# Editing a minibinder against a PaaI family thioesterase

The target is a PaaI family thioesterase from a Rhodospirillaceae bacterium. Its binding site is a patch of β-sheet bordered by arginine-rich loops.

Target sequence: MTQMSSDQAIARLAKRPPVGASKLLGSEPVEIDTERGFARIAYAAKPEFCNYLGLVHGGFLSAMMDEAMAIAAAAQRNFEYVVPTLAMKTTYLAPAKPGRLLAEGLVVRAGRRVAFLEAKLFNEDGILAATASATAHIRKAPWL

Starting minibinder, 87 residues: SNYTDDDDDDNDPEVFDNLTKLVLRIESLTPAEREKLRKSFEAAGKNKLDALLAFMAEAGLGGLKLSKSMLEDIVDKAQVMFERDQQ

Structure prediction before any mutation:
């Protein structure tokens, strides 16, 4: 079975229809491993994402991790499937401020129709700020 | 049949909703409920799908329109959850 390089996987991801949420979050893929089902994505966290304490709202951190998990799962399926989230649990471990944040998504287990995913998010100082787990549906990509 | 066909289900909103209900119920299990389900899976051996269906019936989720593949994947998910409980 032929394995894509990370650069090839990133290029393949870029051929998908544009996603408004990815643009809002400042999504920039850094590394994708299609065999493992792993994705590392940088995010440009904006001041507009902050609460009254100047910290990025947990919901935005969750959105970043959710996307990273979905990309990891889609990559493992050669981007022929989309992976809508059914349930997600997030644990917040440290604050995050505006800047370059890094999310890592990982496929823990994926069957034919359901995937179990995990994520980590590192804040602007490289400190682990959040983790997540999710269960997702595996569906054919609607554009294919 | 109690199962739907995977090919017919990809865009069926009822199947998506049913899968969500089952996932959320499993995610909401208390520690005691998780241990009970784990033991029923262990007792079922090769028949873990039957154990899941029995759980669903007891939880008021009997007869949900779902495919066998989806249910088998949920069995696998639950087993991963049980493994993670030891960490």
């Amino acid at each position: 079975m032929t394995q894509m390089s990370s650069d090839q996987a990133i290029a393949r991801l870029a051929k998908r229809p544009p996603v408004g949420a990815s643009k809002l979050l400042g999504s920039e893929p850094v590394e994708i491993d299609t065999e493992r089902g792993f994705a590392r994505i940088a995010y440009a966290a904006k001041p507009e994402f902050c609460n009254y304490l100047g910290l990025v709202h947990g919901g935005f951190l969750s959105a970043m991790m959710d996307e990273a998990m979905a990309i990891a799962a889609a990559a493992q399926r050669n981007f022929e499937y989309v992976v809508p989230t059914l349930a997600m649990k997030t644990t917040y471990l440290a604050p995050a401020k505006p800047g370059r944040l890094l999310a890592e998504g990982l496929v823990v287990r994926a069957g034919r129709r359901v995937a179990f995913l995990e994520a980590k998010l590192f804040n602007e100082d490289g400190i682990l700020a959040a983790t997540a787990s999710a269960t997702a549906h595996i569906r054919k990509a609607p554009w294919l | 049949s109690n199962y739907t066909d995977d090919d017919d289900d990809d865009n069926d909103p009822e199947v998506f909703d049913n899968l969500t209900k089952l996932v959320l119920r499993i995610e909401s299990l208390t520690p005691a409920e998780r241990e009970k389900l784990r033991k029923s899976f262990e007792a079922a051996g090769k028949n873990k799908l039957d154990a899941l269906l029995a759980f669903m019936a007891e939880a008021g989720l009997g007869g949900l329109k779902l495919s066998k593949s989806m249910l088998e994947d949920i069995v696998d998910k639950a087993q991963v959850m049980f493994e993670r409980d030891q960490q």

The target's strands present Leu86, Val114, Phe116, Thr135 and His137, along with the charged Lys89, Arg109 and Glu118. Its loops carry Arg112, Arg113 and Arg139. The binder meets this surface with helices 1, 2 and 5, and each mutant is made from the running best and compared with it. All structures and binding outcomes here are a model's predictions, not laboratory measurements.

## 1. D10Y + S67D

D10Y + S67D performs about as well as the starting design in silico. In binder helix 1, Asp10 forms a salt bridge with target Arg113 and a backbone hydrogen bond to Arg139; Tyr10 instead packs against both arginines and Lys140. Binder loop position 67 only grazes target Arg113 as either residue. Aromatic packing may compensate for the lost charge pair.

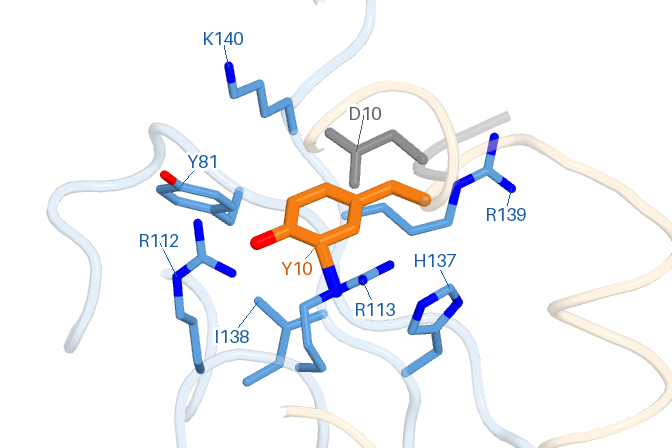
D10Y near target Arg113, Arg139 and Lys140, with the old side chain gray, the new one orange and target residues blue. Here and below, any dashes link polar atoms that lie close in one sampled model; the discussion ignores those that don't recur across predictions.

## 2. D76W + K77I

No clear change in affinity is predicted for D76W + K77I. In binder helix 5, Trp76 lies against target Arg109 and Gly111, where Asp76 had little contact. Ile77 trades lysine's hydrogen bond to target Thr135 for packing on Val114, Ala115 and Phe116. Binder Asp6 and Asp10 each lose a polar contact, perhaps offsetting the added packing.

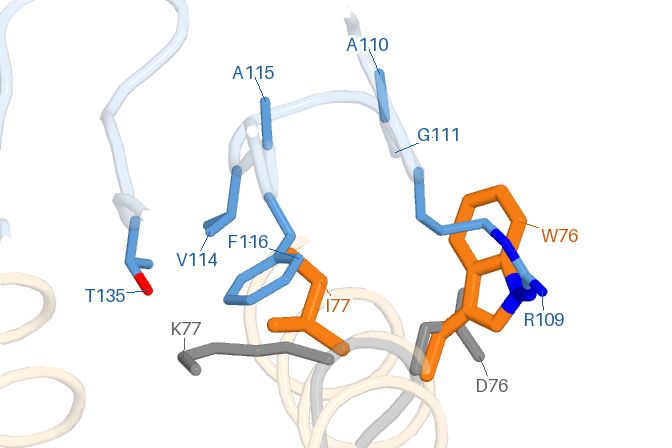
D76W + K77I beside target Arg109, Gly111, Val114, Ala115, Phe116 and Thr135.

## 3. R84K

R84K matches the running best in silico. Near the end of binder helix 5, lysine keeps arginine's salt bridge with target Glu118, so either positive side chain seems to serve.

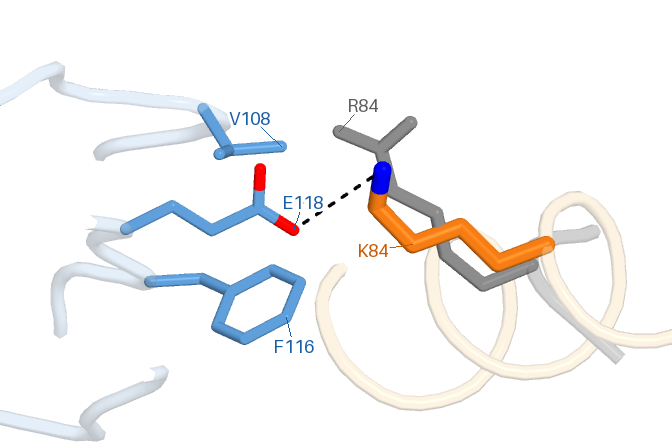
R84K with target Val108, Phe116 and Glu118.

## 4. M70V

M70V is expected to leave affinity about the same. Binder Met70, in helix 5, packs on target Arg113 and His137, while the shorter valine reaches only Arg113. Binder Lys77 also loses its hydrogen bond to target Thr135. Neither lost contact appears essential.

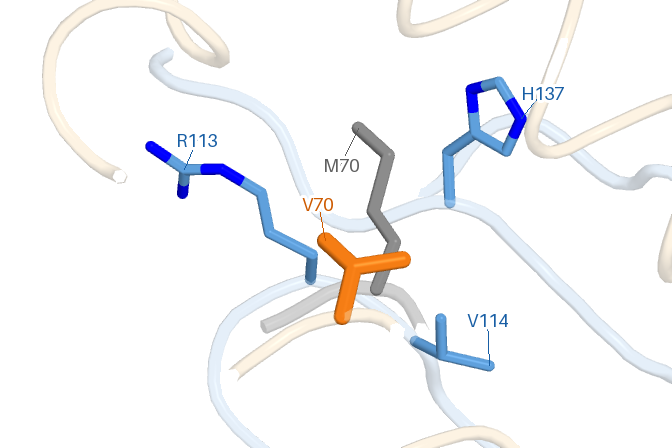
M70V near target Arg113, Val114 and His137.

## 5. E27K

E27K underperforms in silico and is discarded. Glu27, in binder helix 2, hydrogen-bonds to target Thr135. The mutant cannot be placed confidently on the target, so its contacts are unknown. One plausible cause is repulsion between the new lysine and nearby target Lys89.

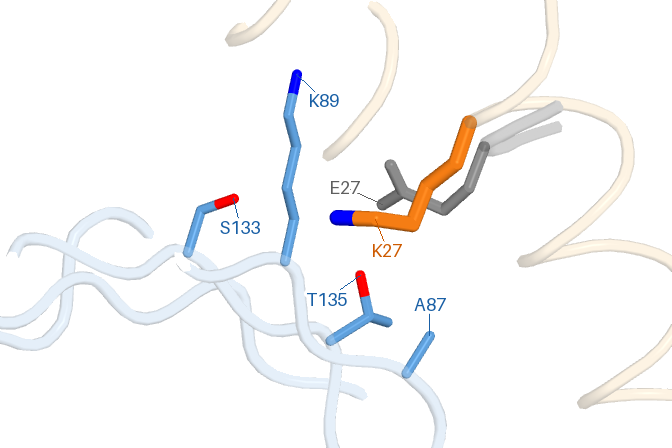
E27K beside target Ala87, Lys89, Ser133 and Thr135.

## 6. D76E

With D76E, predicted affinity holds steady. Binder Asp76 hardly reaches target Arg109, whereas the longer glutamate packs against it and forms a salt bridge. Exposed charge pairs compete with water, which may explain why this one adds so little.

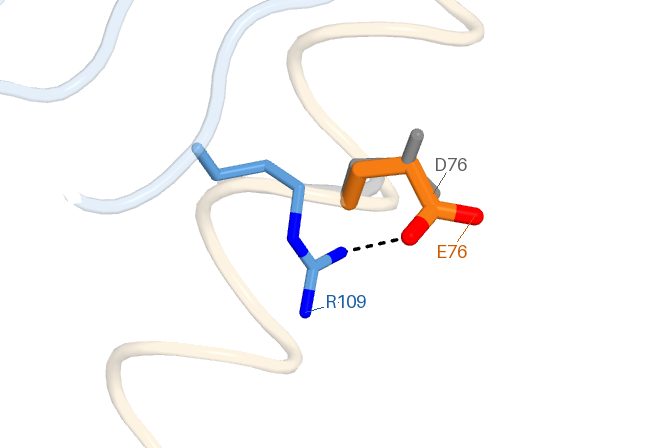
D76E and target Arg109.

## 7. V23A + D73S

V23A + D73S is expected to reduce affinity. Val23, in binder helix 2, packs on target Leu86 and Thr135. Asp73, in helix 5, rests against target Gly111 and Val114 and hydrogen-bonds to the backbone of Arg112, Arg113 and Val114. The mutant has no reliable modelled placement. Both side chains shrink, so lost packing, lost backbone bonding or both could be responsible.

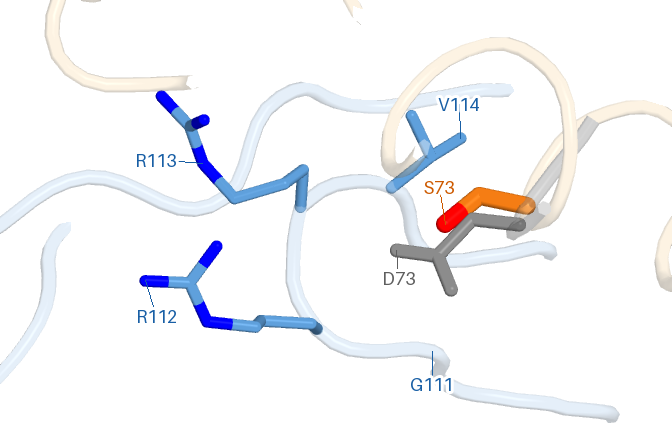
D73S at the target segment from Gly111 to Val114.

## 8. F16Q + R84Q

F16Q + R84Q comes out level with the running best in silico. In binder helix 2, Phe16 packs on target Leu86 and His137; Gln16 keeps His137 and hydrogen-bonds to Arg139. Binder Gln84 replaces the salt bridge to target Glu118 with a hydrogen bond and touches Phe116. Binder Asp7 gains a salt bridge to target Arg112, while Asp10 loses its backbone bond. These exchanges seem to balance.

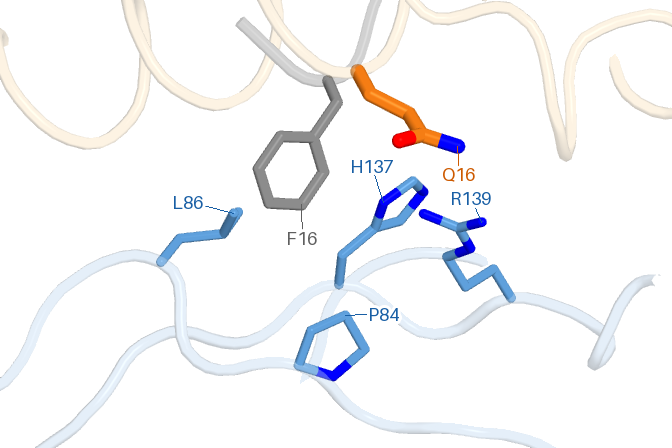
F16Q among target Pro84, Leu86, His137 and Arg139.

## 9. I74F + D76L

I74F + D76L makes little difference to predicted affinity. Binder Ile74, in helix 5, packs on target Val114, but the bulkier phenylalanine only brushes it, and binder Leu19 loses that contact too. Leu76 makes scant contact with target Arg109 and Gly111. Possibly compensating, binder Val80 reaches target Val108 and binder Glu83 pairs with target Arg109.

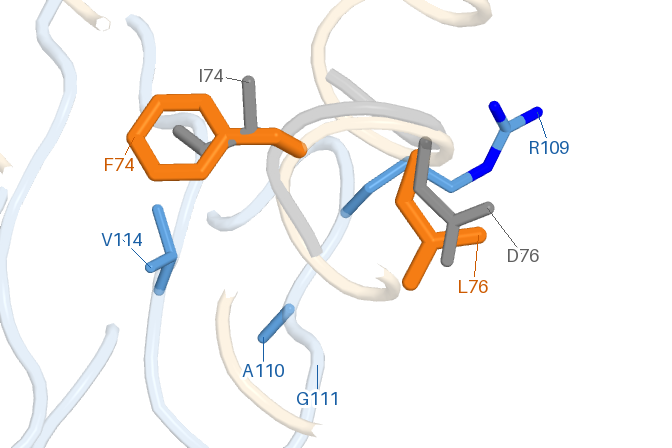
I74F + D76L near target Arg109, Gly111 and Val114.

## 10. D73N + I74Y

In silico, D73N + I74Y underperforms the running best. Binder Asp73's bonds to the target backbone and Ile74's packing on target Val114 give way to an uncertain binding arrangement. Phenylalanine was tolerated at 74 in mutant 9, which casts suspicion on the lost charge at 73, although tyrosine's hydroxyl could also interfere.

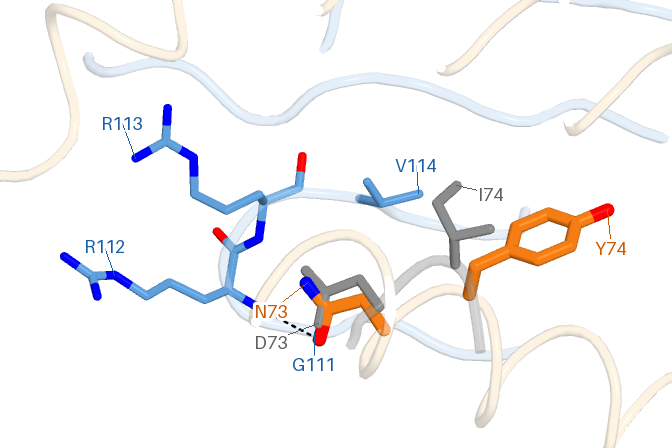
D73N + I74Y beside target Gly111, Arg112, Arg113 and Val114.

## 11. R84Q

R84Q alone is predicted to be neutral. Binder Gln84 scarcely meets target Glu118, so the salt bridge is gone. Binder Asp10 also loses its backbone bond to target Arg139, and binder Lys77 its packing on target Thr135. The charge pair at 84 looks dispensable in this design.

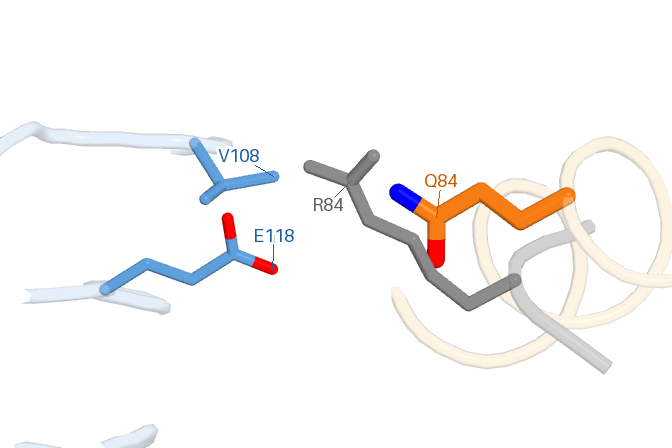
R84Q with target Val108 and Glu118.

## 12. V80A + R84Y

V80A + R84Y keeps pace with the running best in silico. In binder helix 5, Val80 packs on target Arg109 and Phe116, whereas alanine only skims Arg109. Tyr84 finds no lasting partner. Binder Lys77 shifts from target Thr135 to Phe116, and binder Asp9 and Ser69 gain polar contacts with target Arg113 and Arg112, respectively, which may cover the losses.

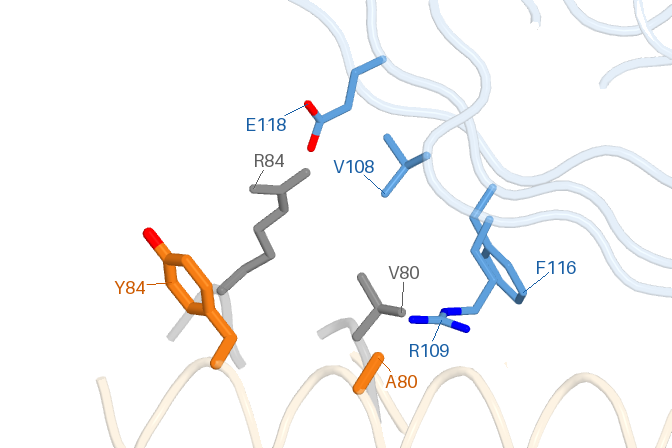
V80A + R84Y near target Val108, Arg109, Phe116 and Glu118.

## 13. F16M

F16M outperforms the starting design in silico and becomes the running best. Binder Met16 packs on target Leu86 and His137, just as phenylalanine did. Around it, binder Val23 and Lys77 gain target Phe116, and binder Asp9 pairs with target Arg113. Binder Leu19 leaves target His137, and Lys77 leaves target Thr135. Flexible methionine may let the helices settle differently, but the contacts alone do not explain the gain.

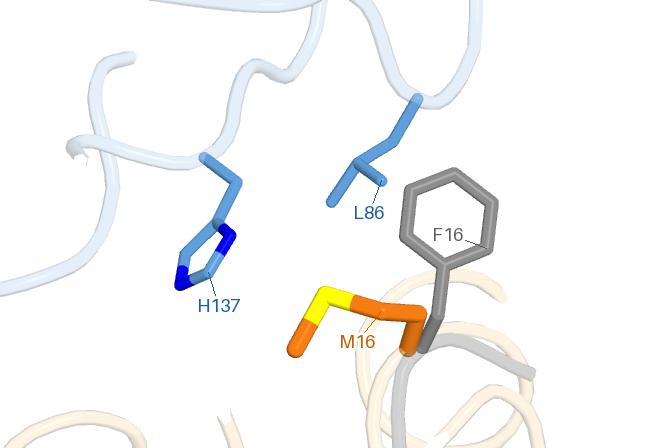
F16M with target Leu86 and His137, the old binder laid onto the new pose.

## 14. K77I + V80F

K77I + V80F is expected to enhance affinity, and both edits are carried forward. Binder Lys77 touches only target Phe116 at this stage; Ile77 packs across Arg109, Val114, Ala115 and Phe116. Binder Phe80 adds target Val108 to valine's contact with Arg109. Binder Met81 gains target Phe116 and Glu27 hydrogen-bonds to target Thr135, while binder Asp6 and Met16 lose some contacts.

Fuller hydrophobic coverage of the strands is a likely explanation. Neither edit can take sole credit, and K77I brought no gain when paired with D76W.

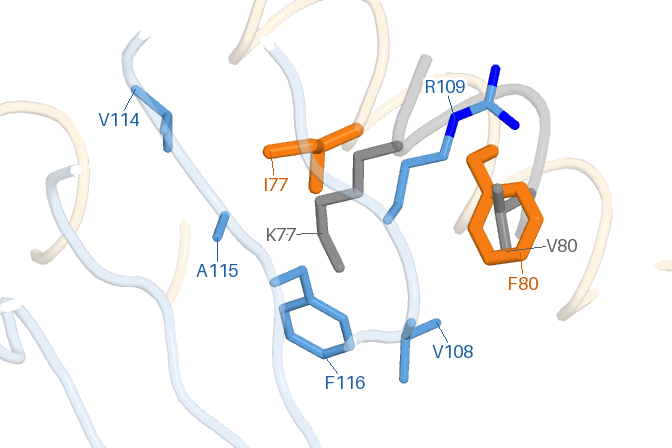
K77I + V80F against target Val108, Arg109, Val114, Ala115 and Phe116.

## 15. D6P

Predicted affinity is essentially unchanged by D6P. In binder helix 1, Asp6 forms a salt bridge with target Arg112, while proline merely grazes target Lys140. This charge pair seems to contribute little.

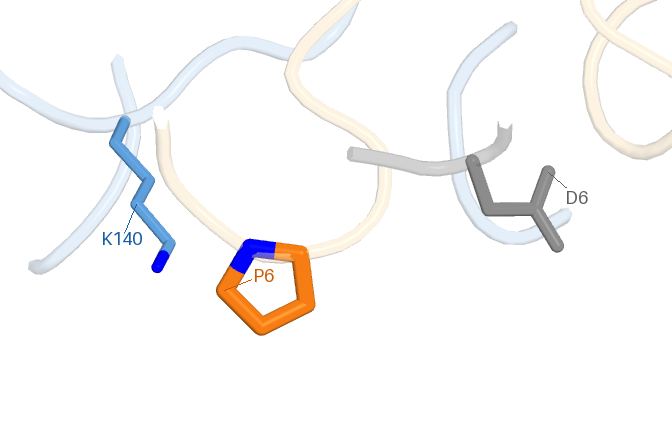
D6P near target Lys140, the old binder laid onto the new pose.

## 16. R84G

R84G underperforms in silico, so arginine stays. Binder Gly84 loses the salt bridge to target Glu118 and makes no stable contact. Glutamine and tyrosine gave up that bridge without penalty earlier, so glycine's tendency to loosen a helix is a plausible cause. The bridge might also matter more in this updated design.

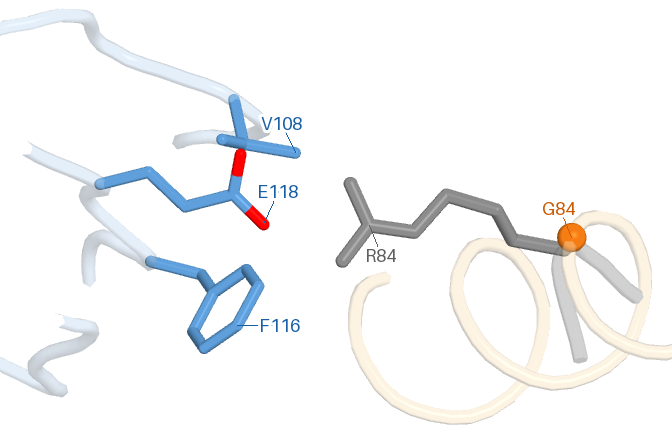
R84G beside target Val108, Phe116 and Glu118.

## 17. N11D + M81R

N11D + M81R outperforms the running best in silico and replaces it. In binder helix 1, Asp11 turns asparagine's hydrogen bond with target Arg139 into a salt bridge. In helix 5, Arg81 packs on target Phe116, as methionine did. Binder Asp7 pairs with target Arg112 and binder Ser69 packs on target Arg113, while binder Glu27 lets go of target Thr135. Better charge matching with the target's loops may help, though neither edit is tested alone.

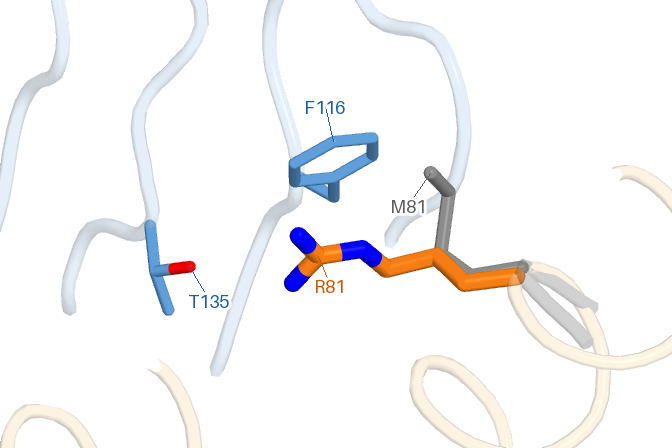
M81R with target Phe116 and Thr135.

## 18. E27Q + D73N

E27Q + D73N is expected to reduce affinity sharply. Binder Glu27 now forms a salt bridge with target Lys89, whereas Gln27 only brushes Ala87, Met88 and Lys89. Binder Asn73 keeps aspartate's packing and its bonds to the target backbone, but binder Ser69 loses target Arg113.

Both edits remove a negative charge facing positive target residues, and a neutral amide generally accepts weaker hydrogen bonds than a carboxylate. Either edit, or both, could account for the drop.

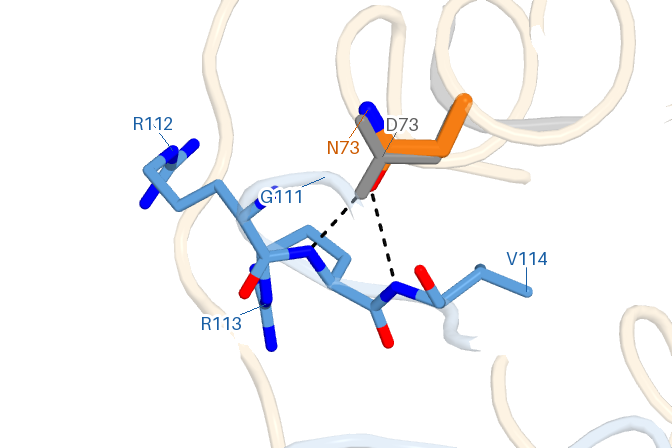
D73N beside target Gly111, Arg112, Arg113 and Val114.

## What the target wants from a binder

The overall best is mutant 17, carrying N11D + F16M + K77I + V80F + M81R. It far outperforms the starting design in silico, and its interface is modelled with confidence.

Final sequence: SNYTDDDDDDDDPEVMDNLTKLVLRIESLTPAEREKLRKSFEAAGKNKLDALLAFMAEAGLGGLKLSKSMLEDIVDIAQFRFERDQQ

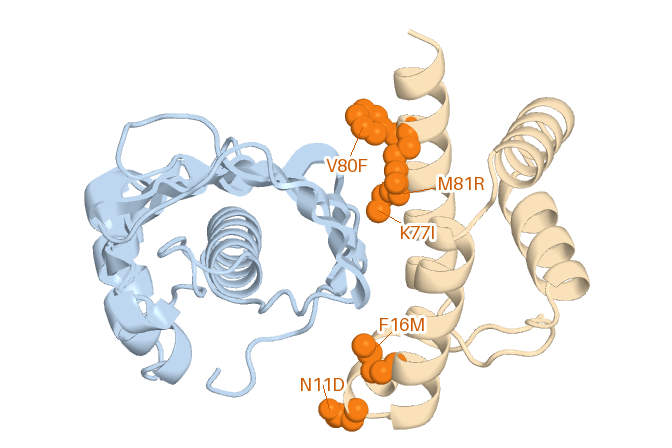
The final complex, with the target pale blue, the binder pale orange and side chains that differ from the start as orange spheres.

The predictions favor hydrophobic side chains over the target's strands. Binder Met16, Leu19 and Val23 together cover target Leu86, Thr135 and His137, with methionine preferred to phenylalanine at 16. Binder Ile77 and Phe80 cover target Val108, Arg109 and Val114 through Phe116, with binder Arg81 also resting on Phe116.

Around this patch, they favor acidic residues. Binder Asp73 holds the target backbone from Arg112 to Val114, and binder Glu27 pairs with target Lys89. Every mutant altering either one underperforms in silico, although Asp73 is never changed alone. Binder Asp7, Asp10 and Asp11 meet target Arg112, Arg113 and Arg139, respectively.

Binder positions 6 and 76 look permissive, and new contacts at 76 bring no predicted gain. Position 84 accepts several side chains in the starting design. The predictions argue against glycine at 84, lysine at 27, and removing the negative charges at 27 and 73 together.